# Mutational analysis of a minibinder against a YhcH/YjgK/YiaL family protein

The binder covers a surface of strands, loops and a helical segment on a YhcH/YjgK/YiaL family protein from Sutterellaceae. Exposed methionine, proline and phenylalanine side chains lie there among acidic and basic ones.

Target sequence: MISGTLSEWKNLKSYLPEVFSRAFAYLAAHGGDLETGRHEIEGSAFYVNVEEGMTRPASDRKFEAHARYIDIQLLLEGDERQDFITHANHLTPTDDRLERDDIAFYPDLDPAETVTMKPGDFAIYFPGERHAPNLAVTGPAMHKKAVFKIRADLAEL

Starting sequence of the 86-residue minibinder: SAYERLLRKAERAANYFPNPKESLEEMKGYIEQIDNKTLKRFRRWISREARDVEIVRRDGGKEADDLFDLYEQADELAGEELKRRA

Predicted starting complex, target first:
Amino acid sequence: MISGTLSEWKNLKSYLPEVFSRAFAYLAAHGGDLETGRHEIEGSAFYVNVEEGMTRPASDRKFEAHARYIDIQLLLEGDERQDFITHANHLTPTDDRLERDDIAFYPDLDPAETVTMKPGDFAIYFPGERHAPNLAVTGPAMHKKAVFKIRADLAEL
Amino acid sequence: SAYERLLRKAERAANYFPNPKESLEEMKGYIEQIDNKTLKRFRRWISREARDVEIVRRDGGKEADDLFDLYEQADELAGEELKRRA
């Protein structure tokens, strides 16, 4: 898991796979003109979902993980809390959709860490990392984010 | 395909609303507390989400039906609240 803010990305980019810089460059080139929905950058291998929604209380958190794709979650509007677990996943999913959808949901049994996000903040989740997104910071509210999906082989050196 | 992506979106969204009655109560509370500008934005969002689920509803099973009903009821509540404030 990696978190930060776009204003500091210049300090991180040389230590990370080039495809992550391509994600932020795509967003900068399309700025405030991205509509909600899916936008393909390299077909199914690299795309972004622009999502709007309502944040939920942390008591309702749902942990998910992916097997084939890296998530870059970048907040565009509002605020969002995300909870995550930094150690290896040892749990059996309660709902396993990995083959069809590259997502599985897990029981809420392990202690989690928390990040709070404002517009321009990002969180990067690697395959196998459990995370609970879409949580309210102070109370349920509207938010908008870009969720980049990067097939893990594109990040290999 | 675009259809399959909408279906997958609906299936994932249903995991975030496992208790539709509780979710509707939370949305009702939010609708009652926000200003008119935010309430109009919420209504545009929920209306579009309901339309997206409706497109794939036949293939999404009970979970898609429950999600559609939640979104449609929330849209109705938002519309009624705007009228009440007018």

Helix 1 of the binder lies against target D101, I103 and F105, helix 2 passes target P57 and P140, and helix 3 crosses target E52, M54 and M142. All structures and binding effects described here are computed, not measured. Each variant is compared with the parent sequence, the best design up to that point. Mutations are always in the binder, and target residues are identified as such.

(1) F42G is predicted to destabilize the complex severely. In the parent sequence, F42 of helix 3 rests on target M54 and M142; with glycine, the binder cannot be placed reliably. Removing the ring probably leaves a hydrophobic gap, and glycine may also weaken the helix.

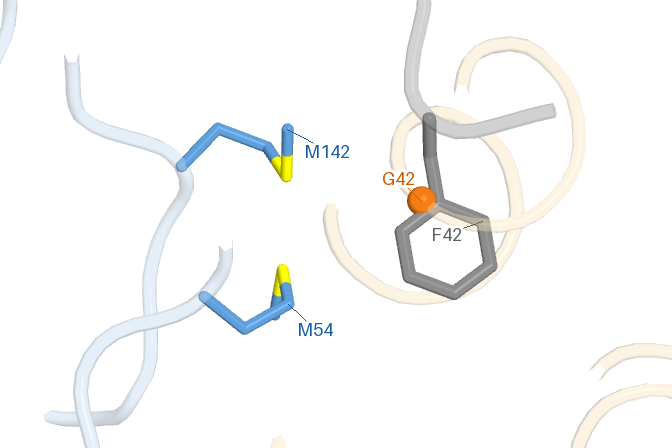
F42G beside target M54 and M142, with the old side chain in gray, the new residue in orange and target residues in blue. These views use one predicted model apiece and draw its polar contacts as dashes; the text counts only contacts that most of the models share.

(2) E26N is predicted to be helpful. E26, in helix 2, touches target P57 but holds a negative charge near target D60. Asparagine keeps the proline contact and adds target P140, and its neutral amide presumably relieves the repulsion. This variant becomes the parent sequence.

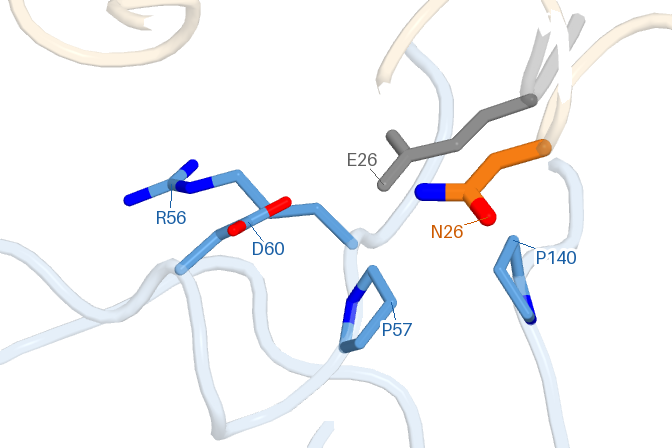
E26N with target R56, P57, D60 and P140.

(3) With N15H and N26W, predicted affinity is higher. In helix 1, histidine stays against target F105 and touches target D95, but lacks the asparagine's hydrogen bond to that aspartate and its contact with target K62, which binder P18 now meets. Tryptophan retains target P57 and P140 and extends to target M54 and R56. Its broad ring plausibly buries more surface, although the two effects cannot be separated. Both mutations are carried forward.

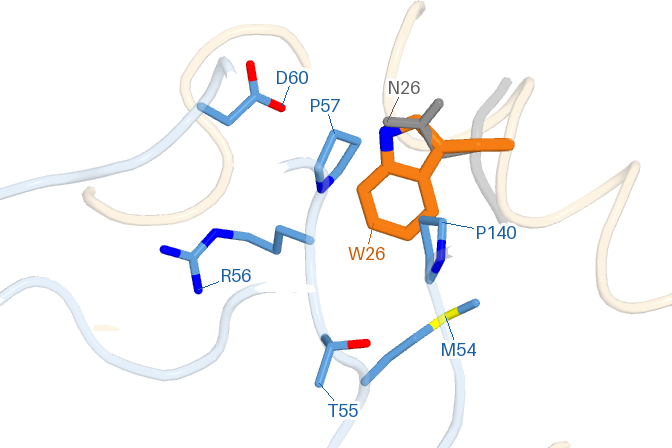
N26W among target M54, R56, P57 and P140.

(4) E11K with H15Y is predicted to be harmful. E11 forms a salt bridge with target R100, despite lying near the like charge of target D101, whereas lysine only grazes target R97. Binder R8 also loses its packing against target R100. Tyrosine keeps the histidine's partners and adds target K62, so the broken salt bridge is a reasonable, though unproven, explanation.

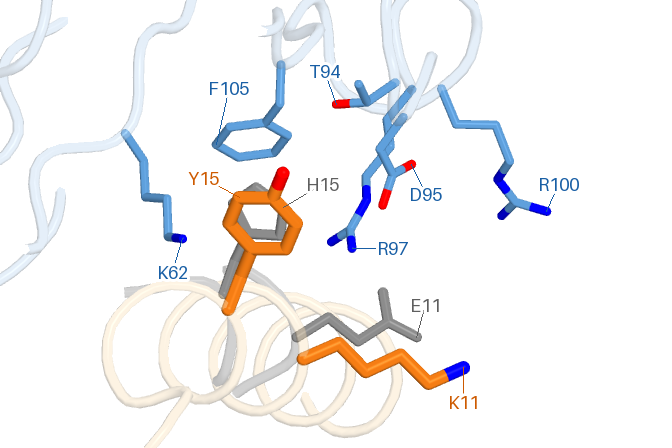
H15Y and E11K near target K62, D95, R97, R100 and F105.

(5) For H15Y combined with Y16W, the predicted effect is negative. Y15 trades target D95 for target K62, which binder P18 no longer touches. W16 preserves the backbone hydrogen bond to target R56, but moves from target F105 to target P133 and loses the hydrogen bond to target E64. The Y16 hydroxyl may reach that carboxylate in a way that an indole cannot.

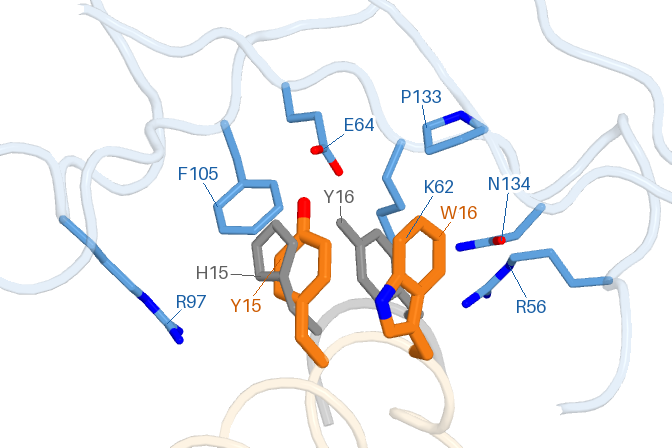
Y16W and H15Y with target R56, K62, E64, F105 and P133.

(6) H15L and R41K together lower predicted affinity. Leucine keeps target F105 but not target D95. In helix 3, R41 forms salt bridges with target E52 and E77 while lying on target M142; lysine retains only the bridge to target E77. Elsewhere, Y16 leaves target F105 and W26 leaves target M54. Arginine's wide guanidinium group seems better suited to spanning the glutamates, but either mutation could contribute.

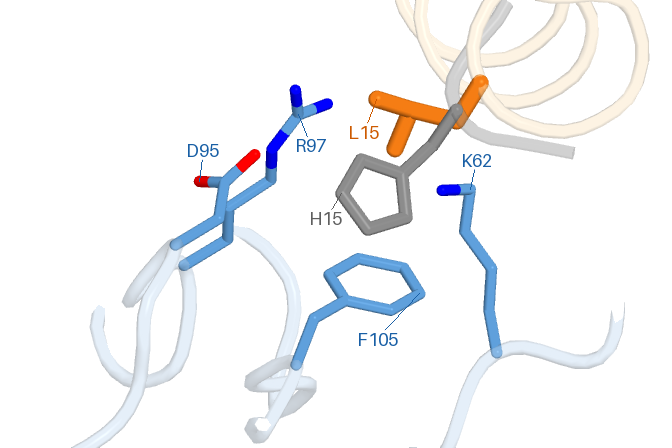
H15L beside target K62, D95, R97 and F105.

(7) W26F alone is predicted to destabilize the complex. Tryptophan covers target M54, R56, P57 and P140, whereas phenylalanine finds no lasting partner. The binder shifts, and although R48 gains a salt bridge with target E52, the losses include Y16 packing against target F105 and the Y30 hydrogen bond to the backbone of target M142. In this parent sequence, the larger ring appears to help hold the binder in position.

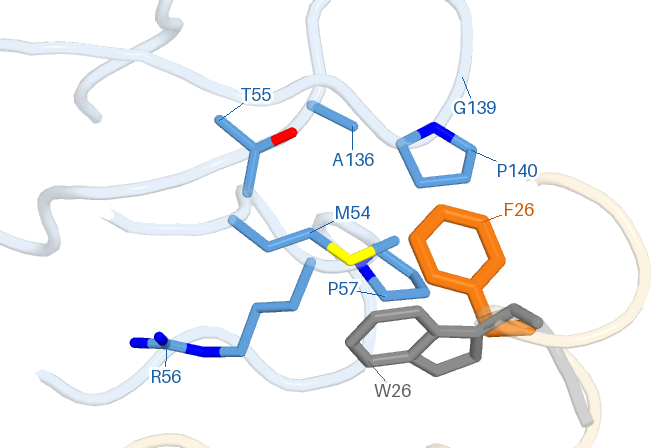
W26F with target M54, R56, P57 and P140.

(8) R8E paired with F42G is predicted to be very harmful. In the parent sequence, R8 makes a salt bridge with target D101 and F42 covers target M54 and M142. The variant yields no trustworthy bound arrangement. Because F42G does the same by itself in variant 1, it is probably sufficient here, and little can be learned about R8E.

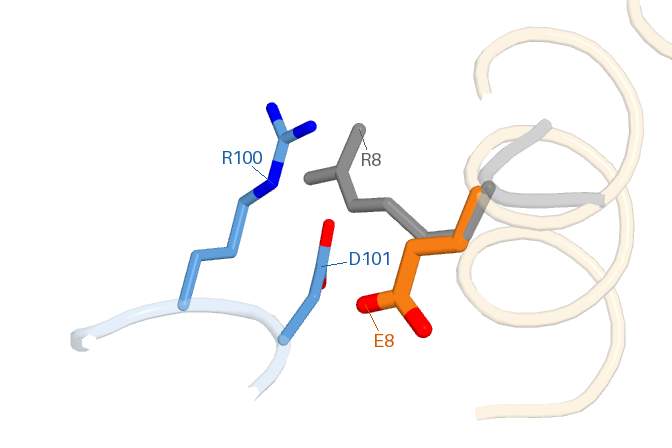
R8E next to target R100 and D101.

(9) The predicted effect of F42V with R48Q is negative. Valine still reaches target M142 but not target M54, and glutamine gives up the faint contact of R48 with target T36. A short, branched side chain likely fills the space over the methionines poorly, in keeping with variant 1, though a cost from R48Q cannot be excluded.

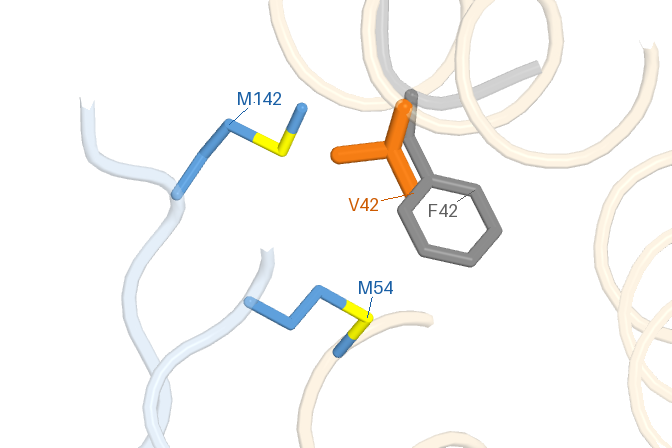
F42V beside target M54 and M142.

(10) With Y16R and R41L, predicted affinity is much lower. R16 abandons the tyrosine's site among target R56, K62, E64 and F105, hydrogen bonding instead to target N134, H143 and the M54 backbone. Leucine cannot replace the salt bridges to target E52 and E77 and makes no persistent contact. The new hydrogen bonds apparently do not compensate for disturbing both sites.

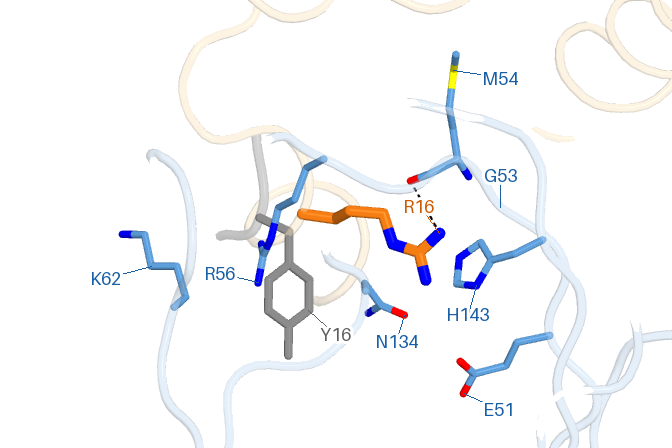
Y16R among target M54, R56, K62, N134 and H143.

(11) R8K and R41L are together predicted to destabilize the complex greatly. Lysine loses the hold of R8 on target R100 and D101. Leucine this time touches target E52, E77, M142 and K144, but offers no charge to the glutamates. The binder is displaced, separating E11 from target R100 and H15 from target F105. Nonpolar packing seems a poor substitute for charge pairing at position 41, although that mutation is not isolated.

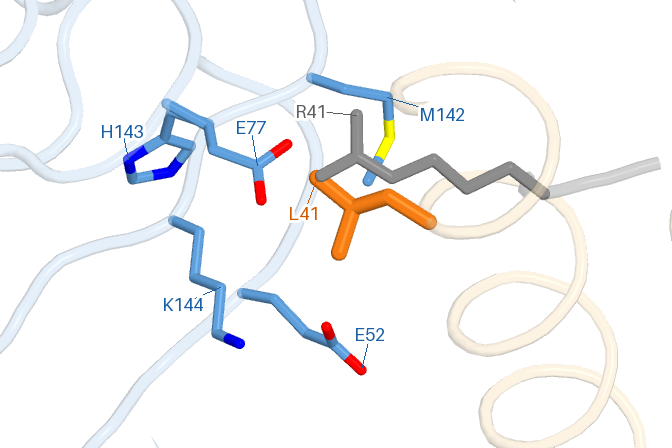
R41L with target E52, E77, M142 and K144.

(12) F17L with R41E is predicted to be harmful. The loop residue F17 lies against target R56, which leucine merely brushes, and Y16 loses its backbone hydrogen bond to the same arginine. E41 disengages, presumably repelled by target E52 and E77. A new salt bridge from binder R48 to target E52 may cushion the charge reversal.

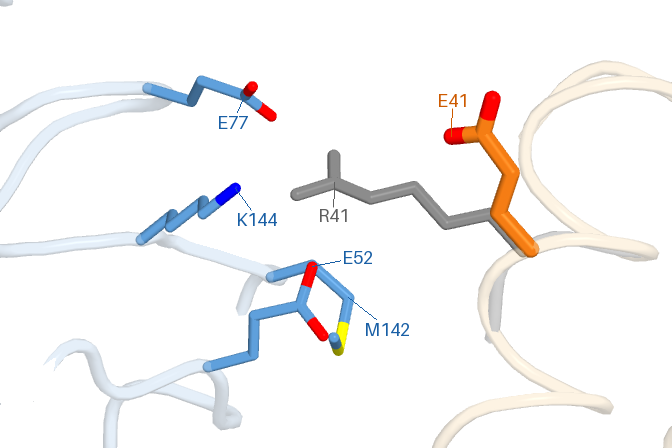
R41E near target E52, E77, M142 and K144.

(13) Y30F and W45Y are jointly predicted to stabilize the complex. F30 keeps the packing against target M54, P140, A141 and M142, and Y45 keeps that against target E52, G53, M54 and M142, yet each loses a hydrogen bond to the target backbone. Elsewhere, F17 gains target M54, Q33 gains target P140 and E11 gains a backbone hydrogen bond to target R97, while W26 leaves target P57. The smaller side chains may let the surfaces settle together, but the contacts do not fully explain the gain. Both mutations enter the parent sequence.

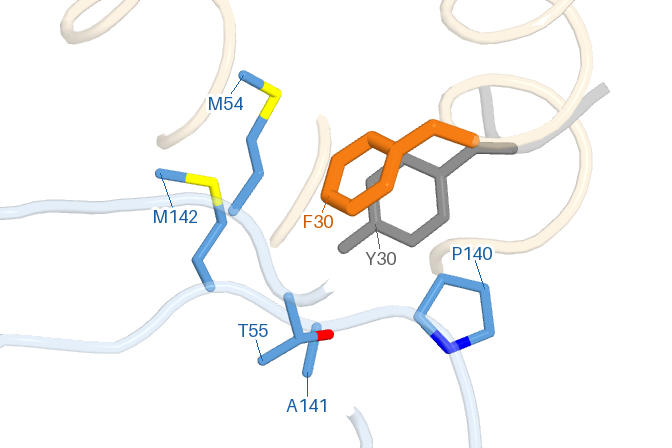
Y30F with target M54, P140, A141 and M142, the old binder being laid onto the new pose.

(14) For H15E with W26F, predicted affinity is lower. E15 keeps target F105 and gains target K62 and a salt bridge with target R97, but sits near the like charge of target D95. F26 retains target M54 and R56 while losing the hydrogen bond that W26 now makes to target D60, and F17 leaves target M54. Repulsion at position 15 may outweigh the new salt bridge.

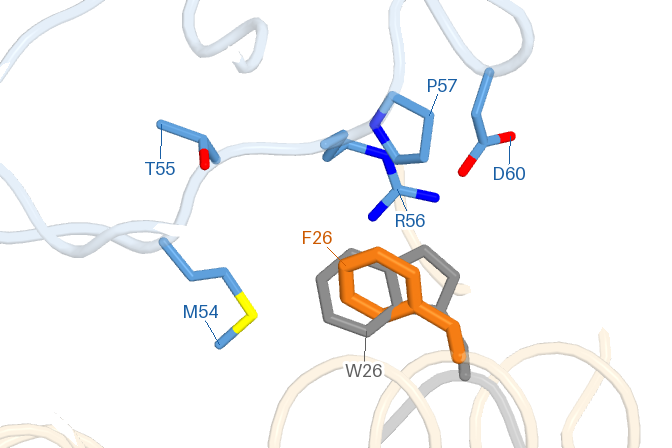
W26F beside target M54, R56, P57 and D60.

(15) R8Y with W26F is predicted to be harmless, with no clear gain, so the parent sequence stays. Tyrosine touches target D101 and gives up both packing and charge repulsion with target R100, while binder R12 gains a salt bridge with target E64. F26 behaves as in variant 14, which suggests that H15E is the liability there, unless R8Y compensates here.

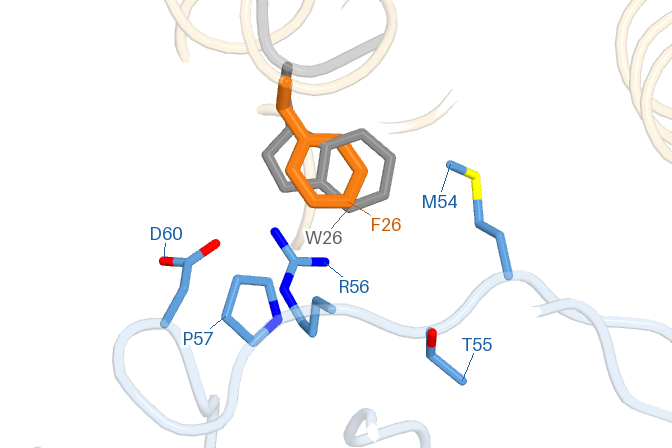
W26F and the neighbouring target M54, T55, R56 and D60.

(16) R8E with W26F leaves predicted affinity essentially unchanged, and neither mutation is kept. E8 touches target D101 despite their like charges, and F26 again rests on target M54 and R56. Position 8 therefore seems tolerant. The contrast with variant 7 suggests that phenylalanine at position 26 is more acceptable once F30 and Y45 are present.

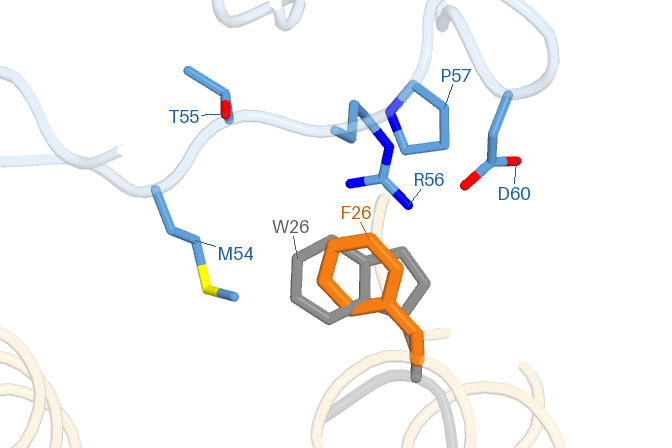
W26F shown with target M54, R56, P57 and D60.

(17) For R12N with F17I, the predicted effect is strongly negative. R12 forms a salt bridge with target D101 and lies along target I103; the shorter asparagine instead hydrogen bonds to target R97. Isoleucine loses the ring's contact with target M54 and scarcely reaches target R56. W26 regains target P57 and P140, but Q33 and I34 leave target P140 and Y45 leaves target M54. Either mutation could drive this wider rearrangement.

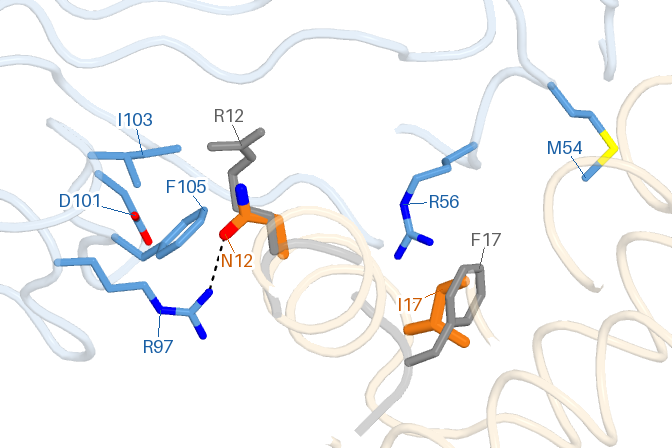
R12N and F17I with target M54, R56, R97, D101 and I103.

The best design overall is variant 13, which carries N15H, E26W, Y30F and W45Y relative to the start and has much higher predicted affinity.

Final sequence: SAYERLLRKAERAAHYFPNPKESLEWMKGFIEQIDNKTLKRFRRYISREARDVEIVRRDGGKEADDLFDLYEQADELAGEELKRRA

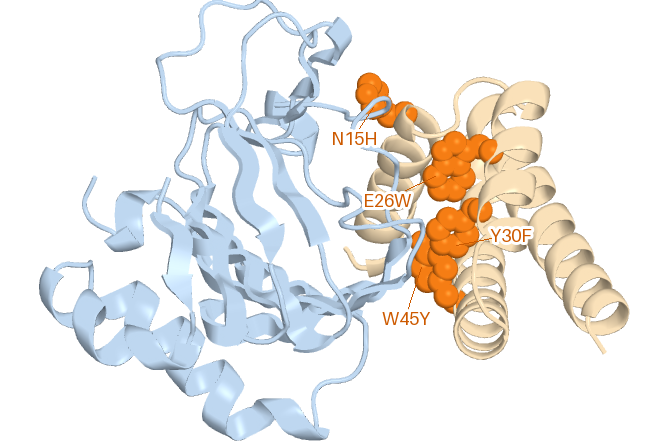
The final complex, with the target in pale blue, the binder in pale orange and side chains that differ from the start as orange spheres.

The predictions favor an aromatic cover over target M54 and M142, supplied by binder F30, F42 and Y45. The evidence is most direct for F42, while the rings at positions 30 and 45 do not appear to need hydrogen bonds to the target backbone. At position 26, near target D60, a neutral residue is preferred to glutamate, and tryptophan is more dependable than phenylalanine.

Around this core, the favored design pairs R41 with target E52 and E77, R12 with target D101, and E11 with target R100. It also places Y16 against target E64 and F105, H15 against target F105, and F17 against target M54. These preferences are less certain because they rest on paired mutations, and position 8 appears comparatively free. The predictions argue against a small residue at position 42, replacing the arginines at 12 and 41 or the tyrosine at 16, and placing an acid beside target D60, D95 or the E52 and E77 pair.